A phenylalanine on a β-strand marks one face of the bacterial enamine deaminase RidA, the target in this study. The neighbouring strands mix aliphatic side chains with histidines and a threonine, and loops with polar and charged residues border them.

Target sequence: MASKRQVVNIPGLAHRAPIPNGAKIGNMVFSSAISGRDTETDKLPEEPDRQAEALFRNIRTFMKNAGATPDNIAHMTVFLKEEKLRDSINKEWVKMFPDEKDRPARHAVTGELRGGMLFQIELIAVL

The binder is a 64-residue minibinder with two helices joined by a loop, and it begins without a reliably predicted position on the target.

Starting binder sequence: SISDSDFSEADHEMMRAVFEAIRKSGKQSPEDLEEAKEALRAGLKRKRGYTDEQADALIDRYRR

A model of the two together, with the target as the first chain:
């Protein structure tokens, strides 16, 4: 049986394990957890606003490499290390989705994150 | 049997958003919807740890 999945990756954000940044199946796209590592510096910014900026840059790259745009995003799950970090996500969220009547659905979960991560995002998109 | 109370409101929100996006895409032939179901089943199993039966039950509530 031939695989229907097409791997989608973010150059410079490859996992050390054999895990892609996401997969495209037909007209649907599913990401793995995308982090806020800055692909130019190969570092995880310590400041929340900078880490969120890098995260949303990585999301834009992911969507481009999936053959899509952020407008195709139907749902995001946002993983937050702490509740107060939501403000940094919201700042980037309104930049990416400026029309309040045309935004993806969003769900946030607070919990432990490893390696200095303040955020991760998983998304589902429909082309 | 599996009921709506077996799924979180977050799961229902996600499914509503996904199927609204499918409707907007215009790809709603029987073949398109079956492909979408296959993709969603795989995603739900990975993301939520659902069994095939749980994933199918959730998806089938929204396929129409």
């Amino acid at each position: 049986m031939a695989s229907k999945r097409q791997v989608v990756n973010i150059p410079g954000l490859a996992h050390r394990a054999p895990i892609p940044n996401g997969a495209k199946i037909g007209n649907m796209v599913f990401s793995s957890a995308i982090s806020g590592r800055d692909t130019e510096t190969d570092k995880l910014p310590e400041e929340p606003d900078r880490q969120a900026e890098a995260l949303f840059r990585n999301i834009r790259t992911f969507m481009k490499n999936a053959g899509a745009t952020p407008d195709n995003i139907a749902h995001m799950t946002v993983f937050l290390k702490e509740e107060k970090l939501r403000d940094s996500i919201n700042k980037e969220w309104v930049k990416m989705f400026p029309d309040e009547k045309d935004r993806p659905a969003r769900h946030a979960v607070t919990g432990e994150l490893r390696g200095g991560m303040l955020f991760q995002i998983e998304l589902i998109a429909v082309l | 049997s599996i009921s709506d109370s077996d799924f979180s409101e977050a799961d229902h929100e996600m499914m509503r958003a996904v199927f609204e996006a499918i409707r907007k895409s215009g790809k709603q032939s029987p073949e398109d919807l079956e492909e979408a179901k296959e993709a969603l089943r795989a995603g739900l199993k990975r993301k939520r740890g659902y069994t095939d039966e749980q994933a199918d039950a959730l998806i089938d509530r929204y396929r129409r």

All structures and binding effects described here are computed, and none is measured. Mutations are always in the binder.

## Round 1: position 43

The mutation is G to Y at position 43, in the second helix. The glycine has no contacts that can be assigned, since the starting pose is uncertain. When the tyrosine is introduced, predicted binding improves greatly, and this variant becomes the best design so far.

Y43 rests against the target's F30 and I124. A broad ring can cover nonpolar surface that glycine cannot reach, which probably anchors the binder. Replacing glycine may also steady the helix.

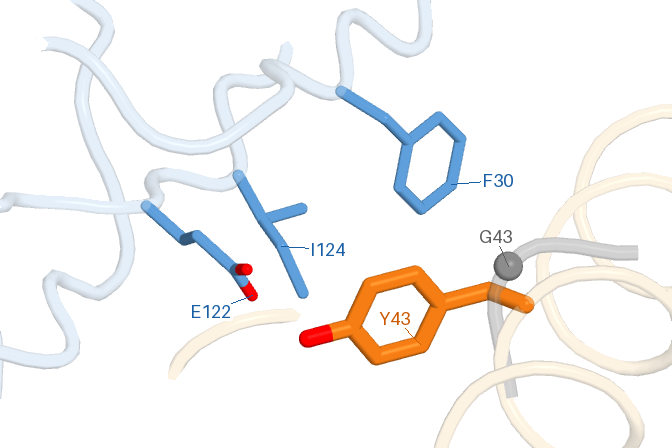
G to Y at position 43 near the target's F30, E122 and I124, with the old side chain in gray, the new one in orange and target residues in blue. In every panel, a dashed line is a polar contact in that particular model; a bond that most other predictions lack is treated as absent in the text.

## Round 2: position 14

In the first helix, the mutation is M to H at position 14, where methionine lies against the target's H75 and I124. Given this change, predicted binding drops sharply, and methionine stays.

The model no longer places the binder with confidence. Histidine's short, rigid side chain may be unable to follow the path that flexible methionine takes between these residues.

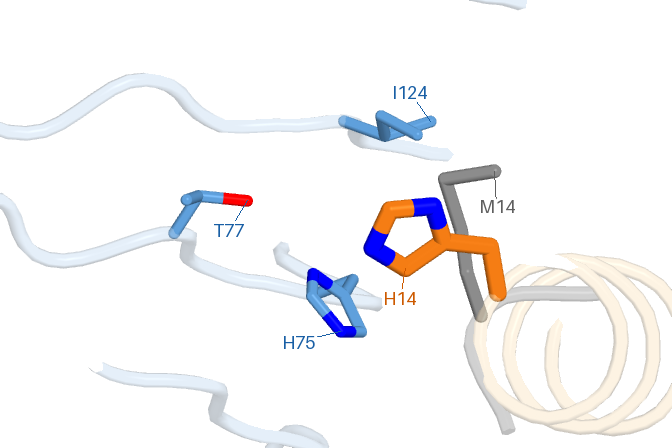
M to H at position 14, with the target's H75, T77 and I124.

## Round 3: positions 14, 27, 43 and 47

The mutations are M to I at position 14, K to Q at 27, Y to L at 43 and K to R at 47. On the target, M14 touches H75 and I124, the loop residue K27 touches N27, Y43 covers F30 and I124, and K47 forms a salt bridge with E122. Predicted affinity worsens greatly, and the set is discarded.

No dependable pose remains. Losing the tyrosine ring is a plausible cause, as is the stiffer, β-branched residue at 14, but their effects cannot be separated.

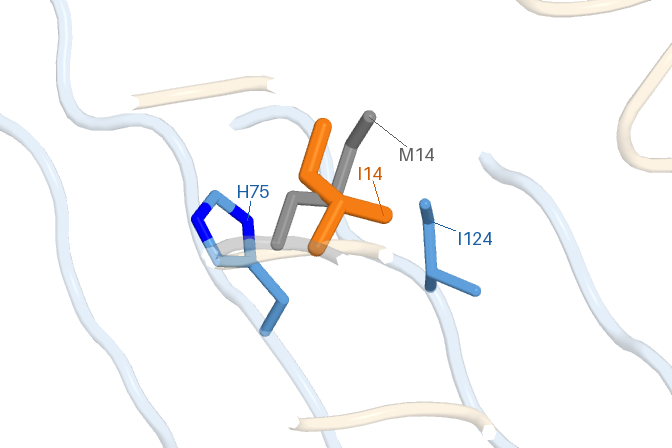
M to I at position 14, laid onto the earlier design's pose, with the target's H75 and I124.

## Round 4: position 36

The mutation is A to I at position 36, in the second helix, where alanine touches the target's M28. This variant's predicted binding is weaker than that of the best design so far, so it is set aside.

Isoleucine still touches M28, and the binder's E38 gains a salt bridge to the target's K4. These contacts do not explain the loss, although a branched side chain may fit awkwardly here.

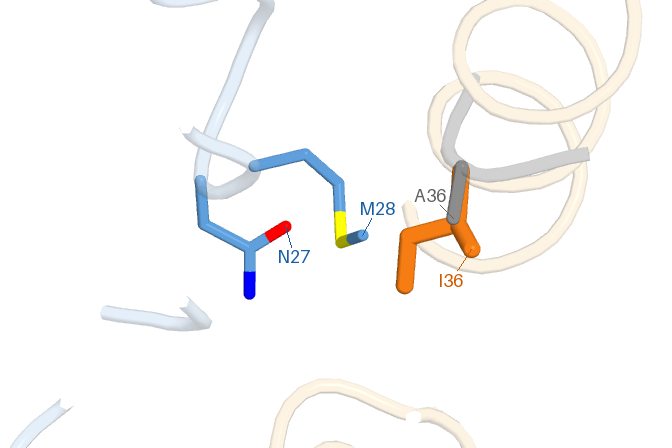
A to I at position 36, with the target's N27 and M28.

## Round 5: position 14

The mutation is M to R at position 14, again replacing the methionine that meets the target's H75 and I124. With arginine installed, the design is predicted to be a better binder, and it is carried forward.

R14 keeps both contacts and adds a hydrogen bond to the target's T77. The binder's E13 now hydrogen-bonds to H75 and lies against H75 and A105, while its A36 loses contact with M28. Arginine probably suits this mixed surface because its flexible stem packs as methionine does and its tip reaches a polar partner.

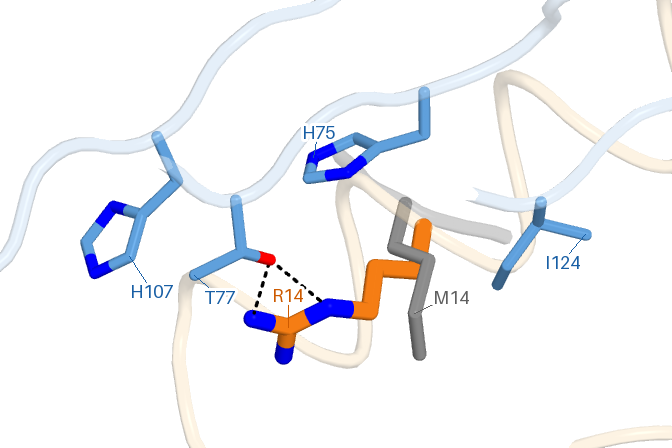
M to R at position 14, with the target's H75, T77, H107 and I124.

## Round 6: position 21

The mutation is A to D at position 21, in the first helix, where alanine sits against the target's V126. With this change, the best design so far is predicted to remain by far the better binder, and alanine is retained.

The variant has no well-defined pose. A carboxylate pressed against valine would give up water without gaining a partner, a likely reason for the loss.

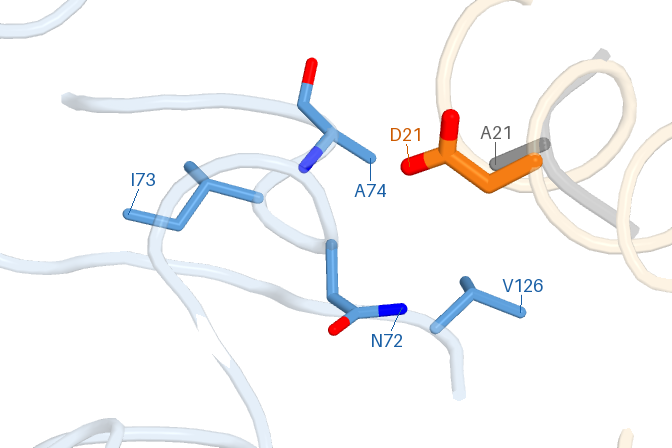
A to D at position 21, laid onto the earlier design's pose, with the target's N72, I73, A74 and V126.

## Round 7: position 10

The mutation is A to S at position 10, a first-helix residue touching the target's H107. When serine is introduced, predicted binding is essentially unchanged, and the mutation is not kept.

Serine preserves the H107 contact. Elsewhere, the binder's A36 regains the target's M28 and its A17 loses A74. Either small side chain appears adequate beside this histidine.

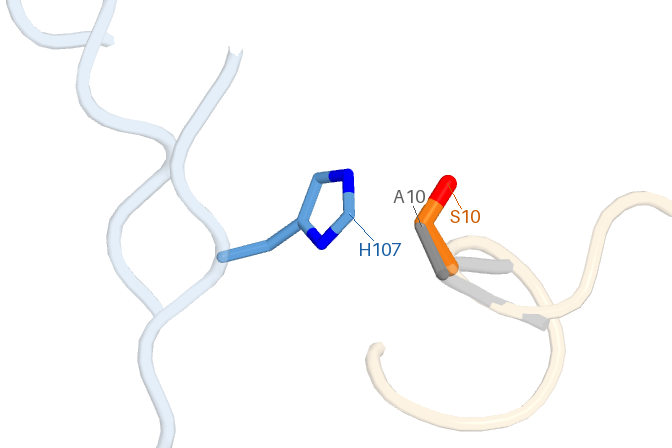
A to S at position 10, with the target's H107.

## Round 8: position 36

The mutation is A to L at position 36, where alanine now only grazes the target's M28. Given leucine, computed binding falls steeply, and the variant is dropped.

Leucine makes fuller contact with M28, but the binder's L40 comes away from the target's F30. Together with the isoleucine result, this suggests that branched nonpolar bulk here disturbs how the helix sits.

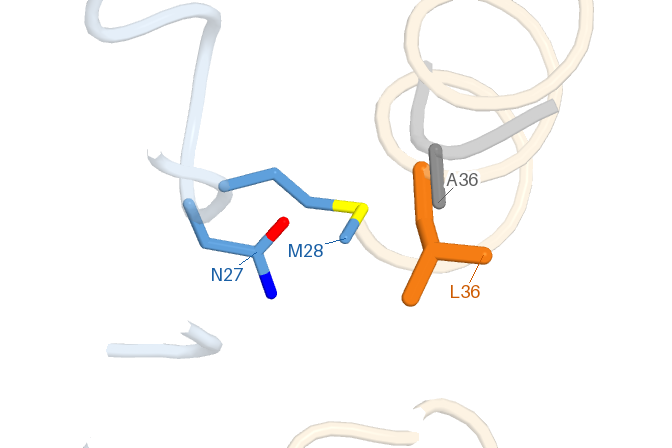
A to L at position 36, with the target's N27 and M28.

## Round 9: position 39

The mutation is A to Y at position 39, where the second helix sets an alanine among the target's I25, M28 and F30. Predicted affinity is much worse, so alanine stays.

Tyrosine touches I25 and G26 but misses M28 and F30. The binder also loses a hydrogen bond from K27 to the backbone of the target's L127, and the contact between its E35 and the target's G26. The ring is probably too large for a space that a methyl group fills.

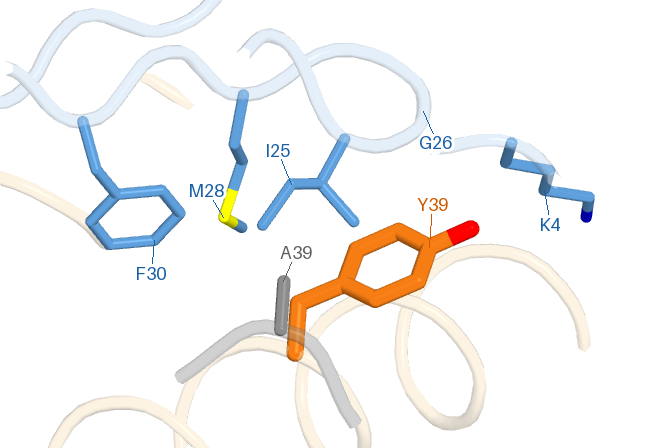
A to Y at position 39, with the target's K4, I25, G26, M28 and F30.

## Round 10: positions 24, 39, 43 and 47

The mutations are K to R at position 24, A to R at 39, Y to K at 43 and K to V at 47. The binder's K24 has no lasting contact at this stage. A39 and Y43 cover the nonpolar patch around the target's F30, and K47 pairs with its E122. This variant is predicted to bind far more weakly than the best design so far, and is rejected.

Its placement is uncertain. Positive charges at 39 and 43 would face a hydrophobic surface, which may account for the result, though no mutation is isolated.

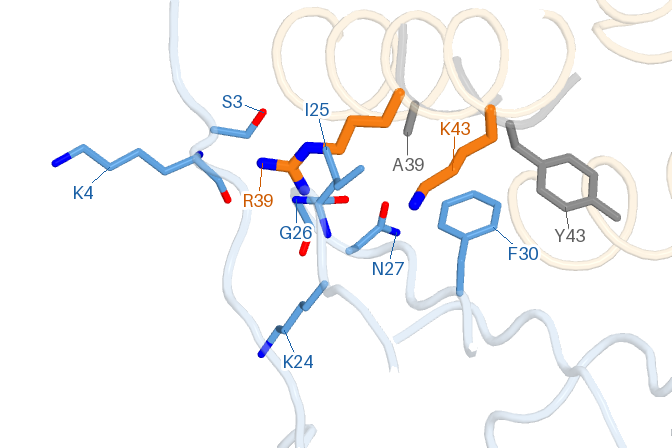
A to R at position 39 and Y to K at 43, laid onto the earlier design's pose, with target residues including I25, G26, N27 and F30.

## Round 11: positions 20, 36, 47 and 63

The mutations are E to A at position 20, A to Q at 36, K to E at 47 and R to A at 63. E20 and R63 make no persistent target contact, A36 brushes the target's M28, and K47 holds the salt bridge to E122. With these installed, the binder is predicted to be superior, and all four are carried forward.

Q36 lies against M28 and hydrogen-bonds to the target's N27, while the other new residues have no stable partners. The binder's I22 gains contact with M28, its V18 loses M28, and its A17 loses A74. Glutamine's slender stem and polar tip may suit this spot better than isoleucine or leucine, but the gain belongs to the whole set. The salt bridge to E122 appears dispensable in this combination.

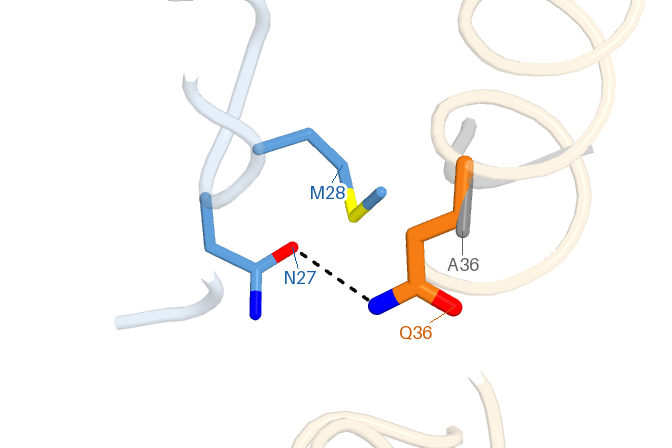
A to Q at position 36, with the target's N27 and M28.

## Round 12: position 20

The mutation is A to R at position 20, a first-helix site with no regular target contact. The variant is predicted to roughly match the best design so far, which keeps its alanine.

Arginine finds no partner either. The position probably faces solvent, where size and charge matter little.

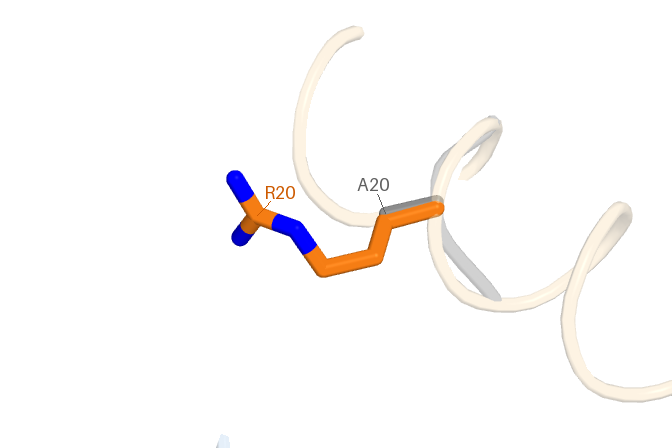
A to R at position 20, with no target residue close enough to be drawn.

## Round 13: position 27

The mutation is K to Q at position 27, in the binder's loop, where lysine leans on the target's N27. When glutamine is introduced, modelled binding weakens, and lysine is retained.

Glutamine makes no lasting contact, and the binder's I22 loses the target's M28. Lysine's reach or charge may help hold the loop end of the binder in place.

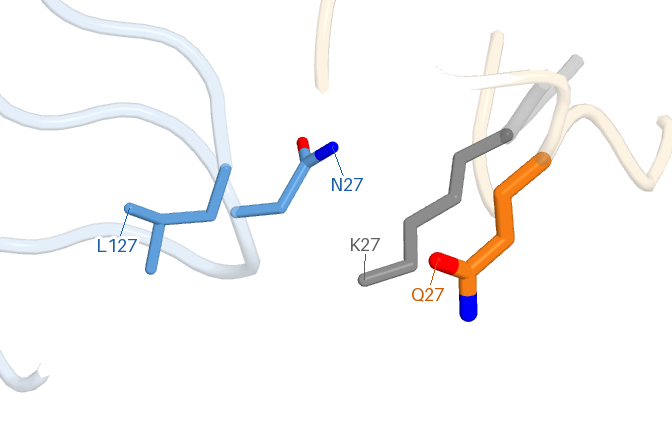
K to Q at binder position 27, with the target's N27 and L127.

## Round 14: position 35

The mutation is E to S at position 35, in the second helix, where glutamate touches the target's G26. Given serine, predicted binding stays about level, and the change is not adopted.

Serine only skims I25 and G26, which suggests that glutamate's contact and charge contribute little.

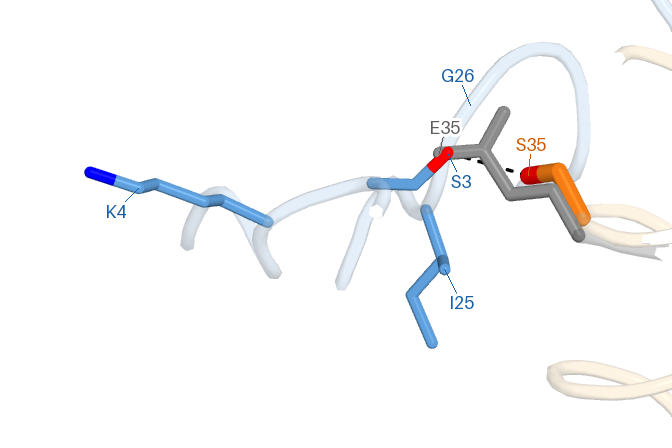
E to S at position 35, with the target's S3, K4, I25 and G26.

## Round 15: positions 13, 27, 35 and 40

The mutations are E to N at position 13, K to E at 27, E to V at 35 and L to F at 40. On the target, E13 hydrogen-bonds to H75 and lies against it and A105, K27 touches N27, E35 touches G26, and L40 spans M28 and F30. Computed affinity worsens substantially, and none of the changes is kept.

The new residues at 13 and 27 lose steady contact, valine only brushes I25, and phenylalanine keeps F30 without M28. The binder's A17 also loses H75, and its K24 loses a salt bridge to the target's D102. The cost is probably shared among several of these losses.

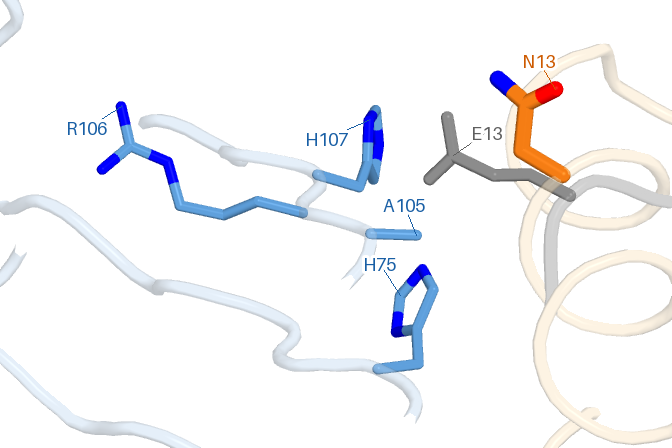
E to N at position 13, with the target's H75, A105, R106 and H107.

## Round 16: positions 17, 25, 39 and 43

The mutations are A to V at position 17, S to I at 25, A to I at 39 and Y to V at 43. On the target, A17 meets H75, S25 lightly touches N27, V126 and L127, A39 nestles among I25, M28 and F30, and Y43 covers F30 and I124. This variant's predicted binding is far weaker than that of the best design so far, and it is discarded.

No convincing pose emerges. All the new residues are β-branched, which helices tend to disfavor. They may also crowd tight sites while leaving the tyrosine's space underfilled, and these effects cannot be told apart.

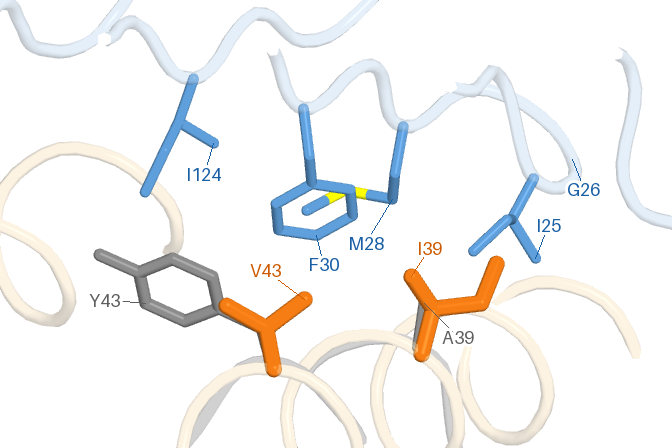
A to I at position 39 and Y to V at 43, laid onto the earlier design's pose, with the target's I25, G26, M28, F30 and I124.

## Round 17: position 27

The mutation is K to N at binder position 27, replacing the lysine that contacts the target's N27. With asparagine installed, the design is predicted to be a poorer binder, so lysine stays.

The new side chain has no stable contact, although the binder's Q36 now packs against the target's N27. As with glutamine, a shorter, neutral amide seems unable to stand in for lysine.

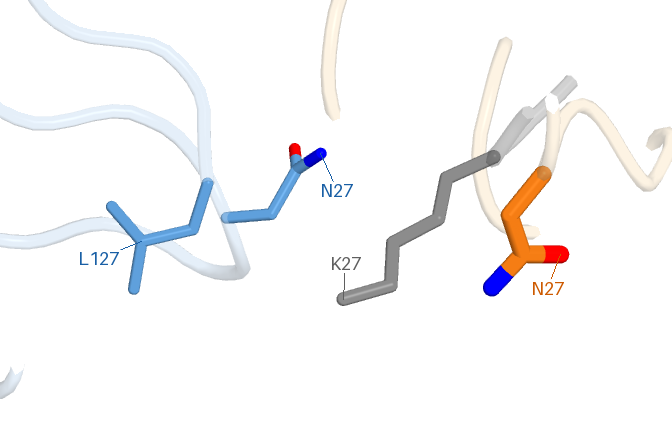
K to N at binder position 27, with the target's N27 and L127.

## Round 18: position 14

The mutation is R to K at position 14, where arginine lies along the target's H75 and hydrogen-bonds to T77. With this change, the best design so far is predicted to remain the better binder, and arginine is retained.

Lysine touches H75 and I124 but makes no hydrogen bond to T77. Since the charge is the same, arginine's advantage probably lies in the reach and hydrogen-bonding geometry of its guanidinium group.

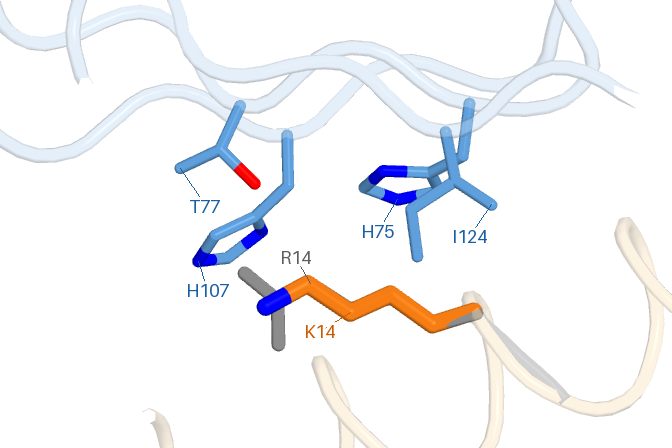
R to K at position 14, with the target's H75, T77, H107 and I124.

## The design and its target

The best design overall comes from round 11. It carries M to R at position 14, E to A at 20, A to Q at 36, G to Y at 43, K to E at 47 and R to A at 63. It has a confidently modelled interface and is predicted to bind far better than the start.

Final binder sequence: SISDSDFSEADHERMRAVFAAIRKSGKQSPEDLEEQKEALRAYLKRERGYTDEQADALIDRYAR

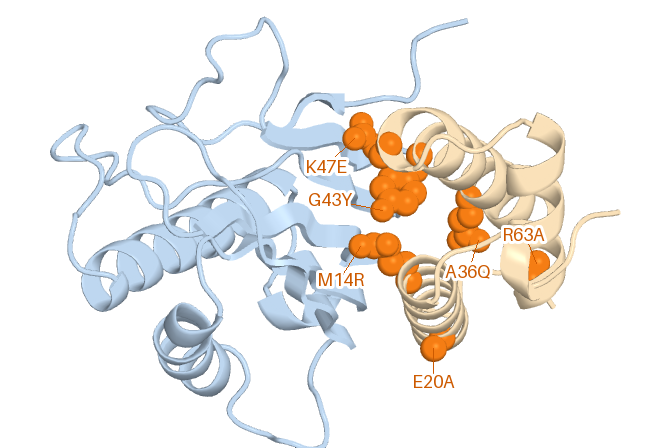
The whole final complex, with the target in pale blue, the binder in pale orange and side chains that differ from the start as orange spheres.

The predictions favor a binder whose second helix covers the target's nonpolar patch of I25, M28, F30 and I124, with a large aromatic residue at 43, a small one at 39 and leucine at 40. Glutamine at 36 reaches the target's N27, though it is tested only alongside other mutations, and the loop prefers lysine at 27 to a neutral amide.

On the first helix, the predictions favor arginine at 14, packing on the target's H75 and bonding to T77, and a small nonpolar residue at 21 against V126. The binder's E13, A17, V18, I22 and K24 supply further contacts whose separate worth is untested. Positions 10, 20 and 35 tolerate the substitutions tried.

The changes to avoid, according to these predictions, are histidine or lysine at 14, aspartate at 21, branched hydrophobic residues at 36, a bulky ring at 39 and, probably, removal of the ring at 43.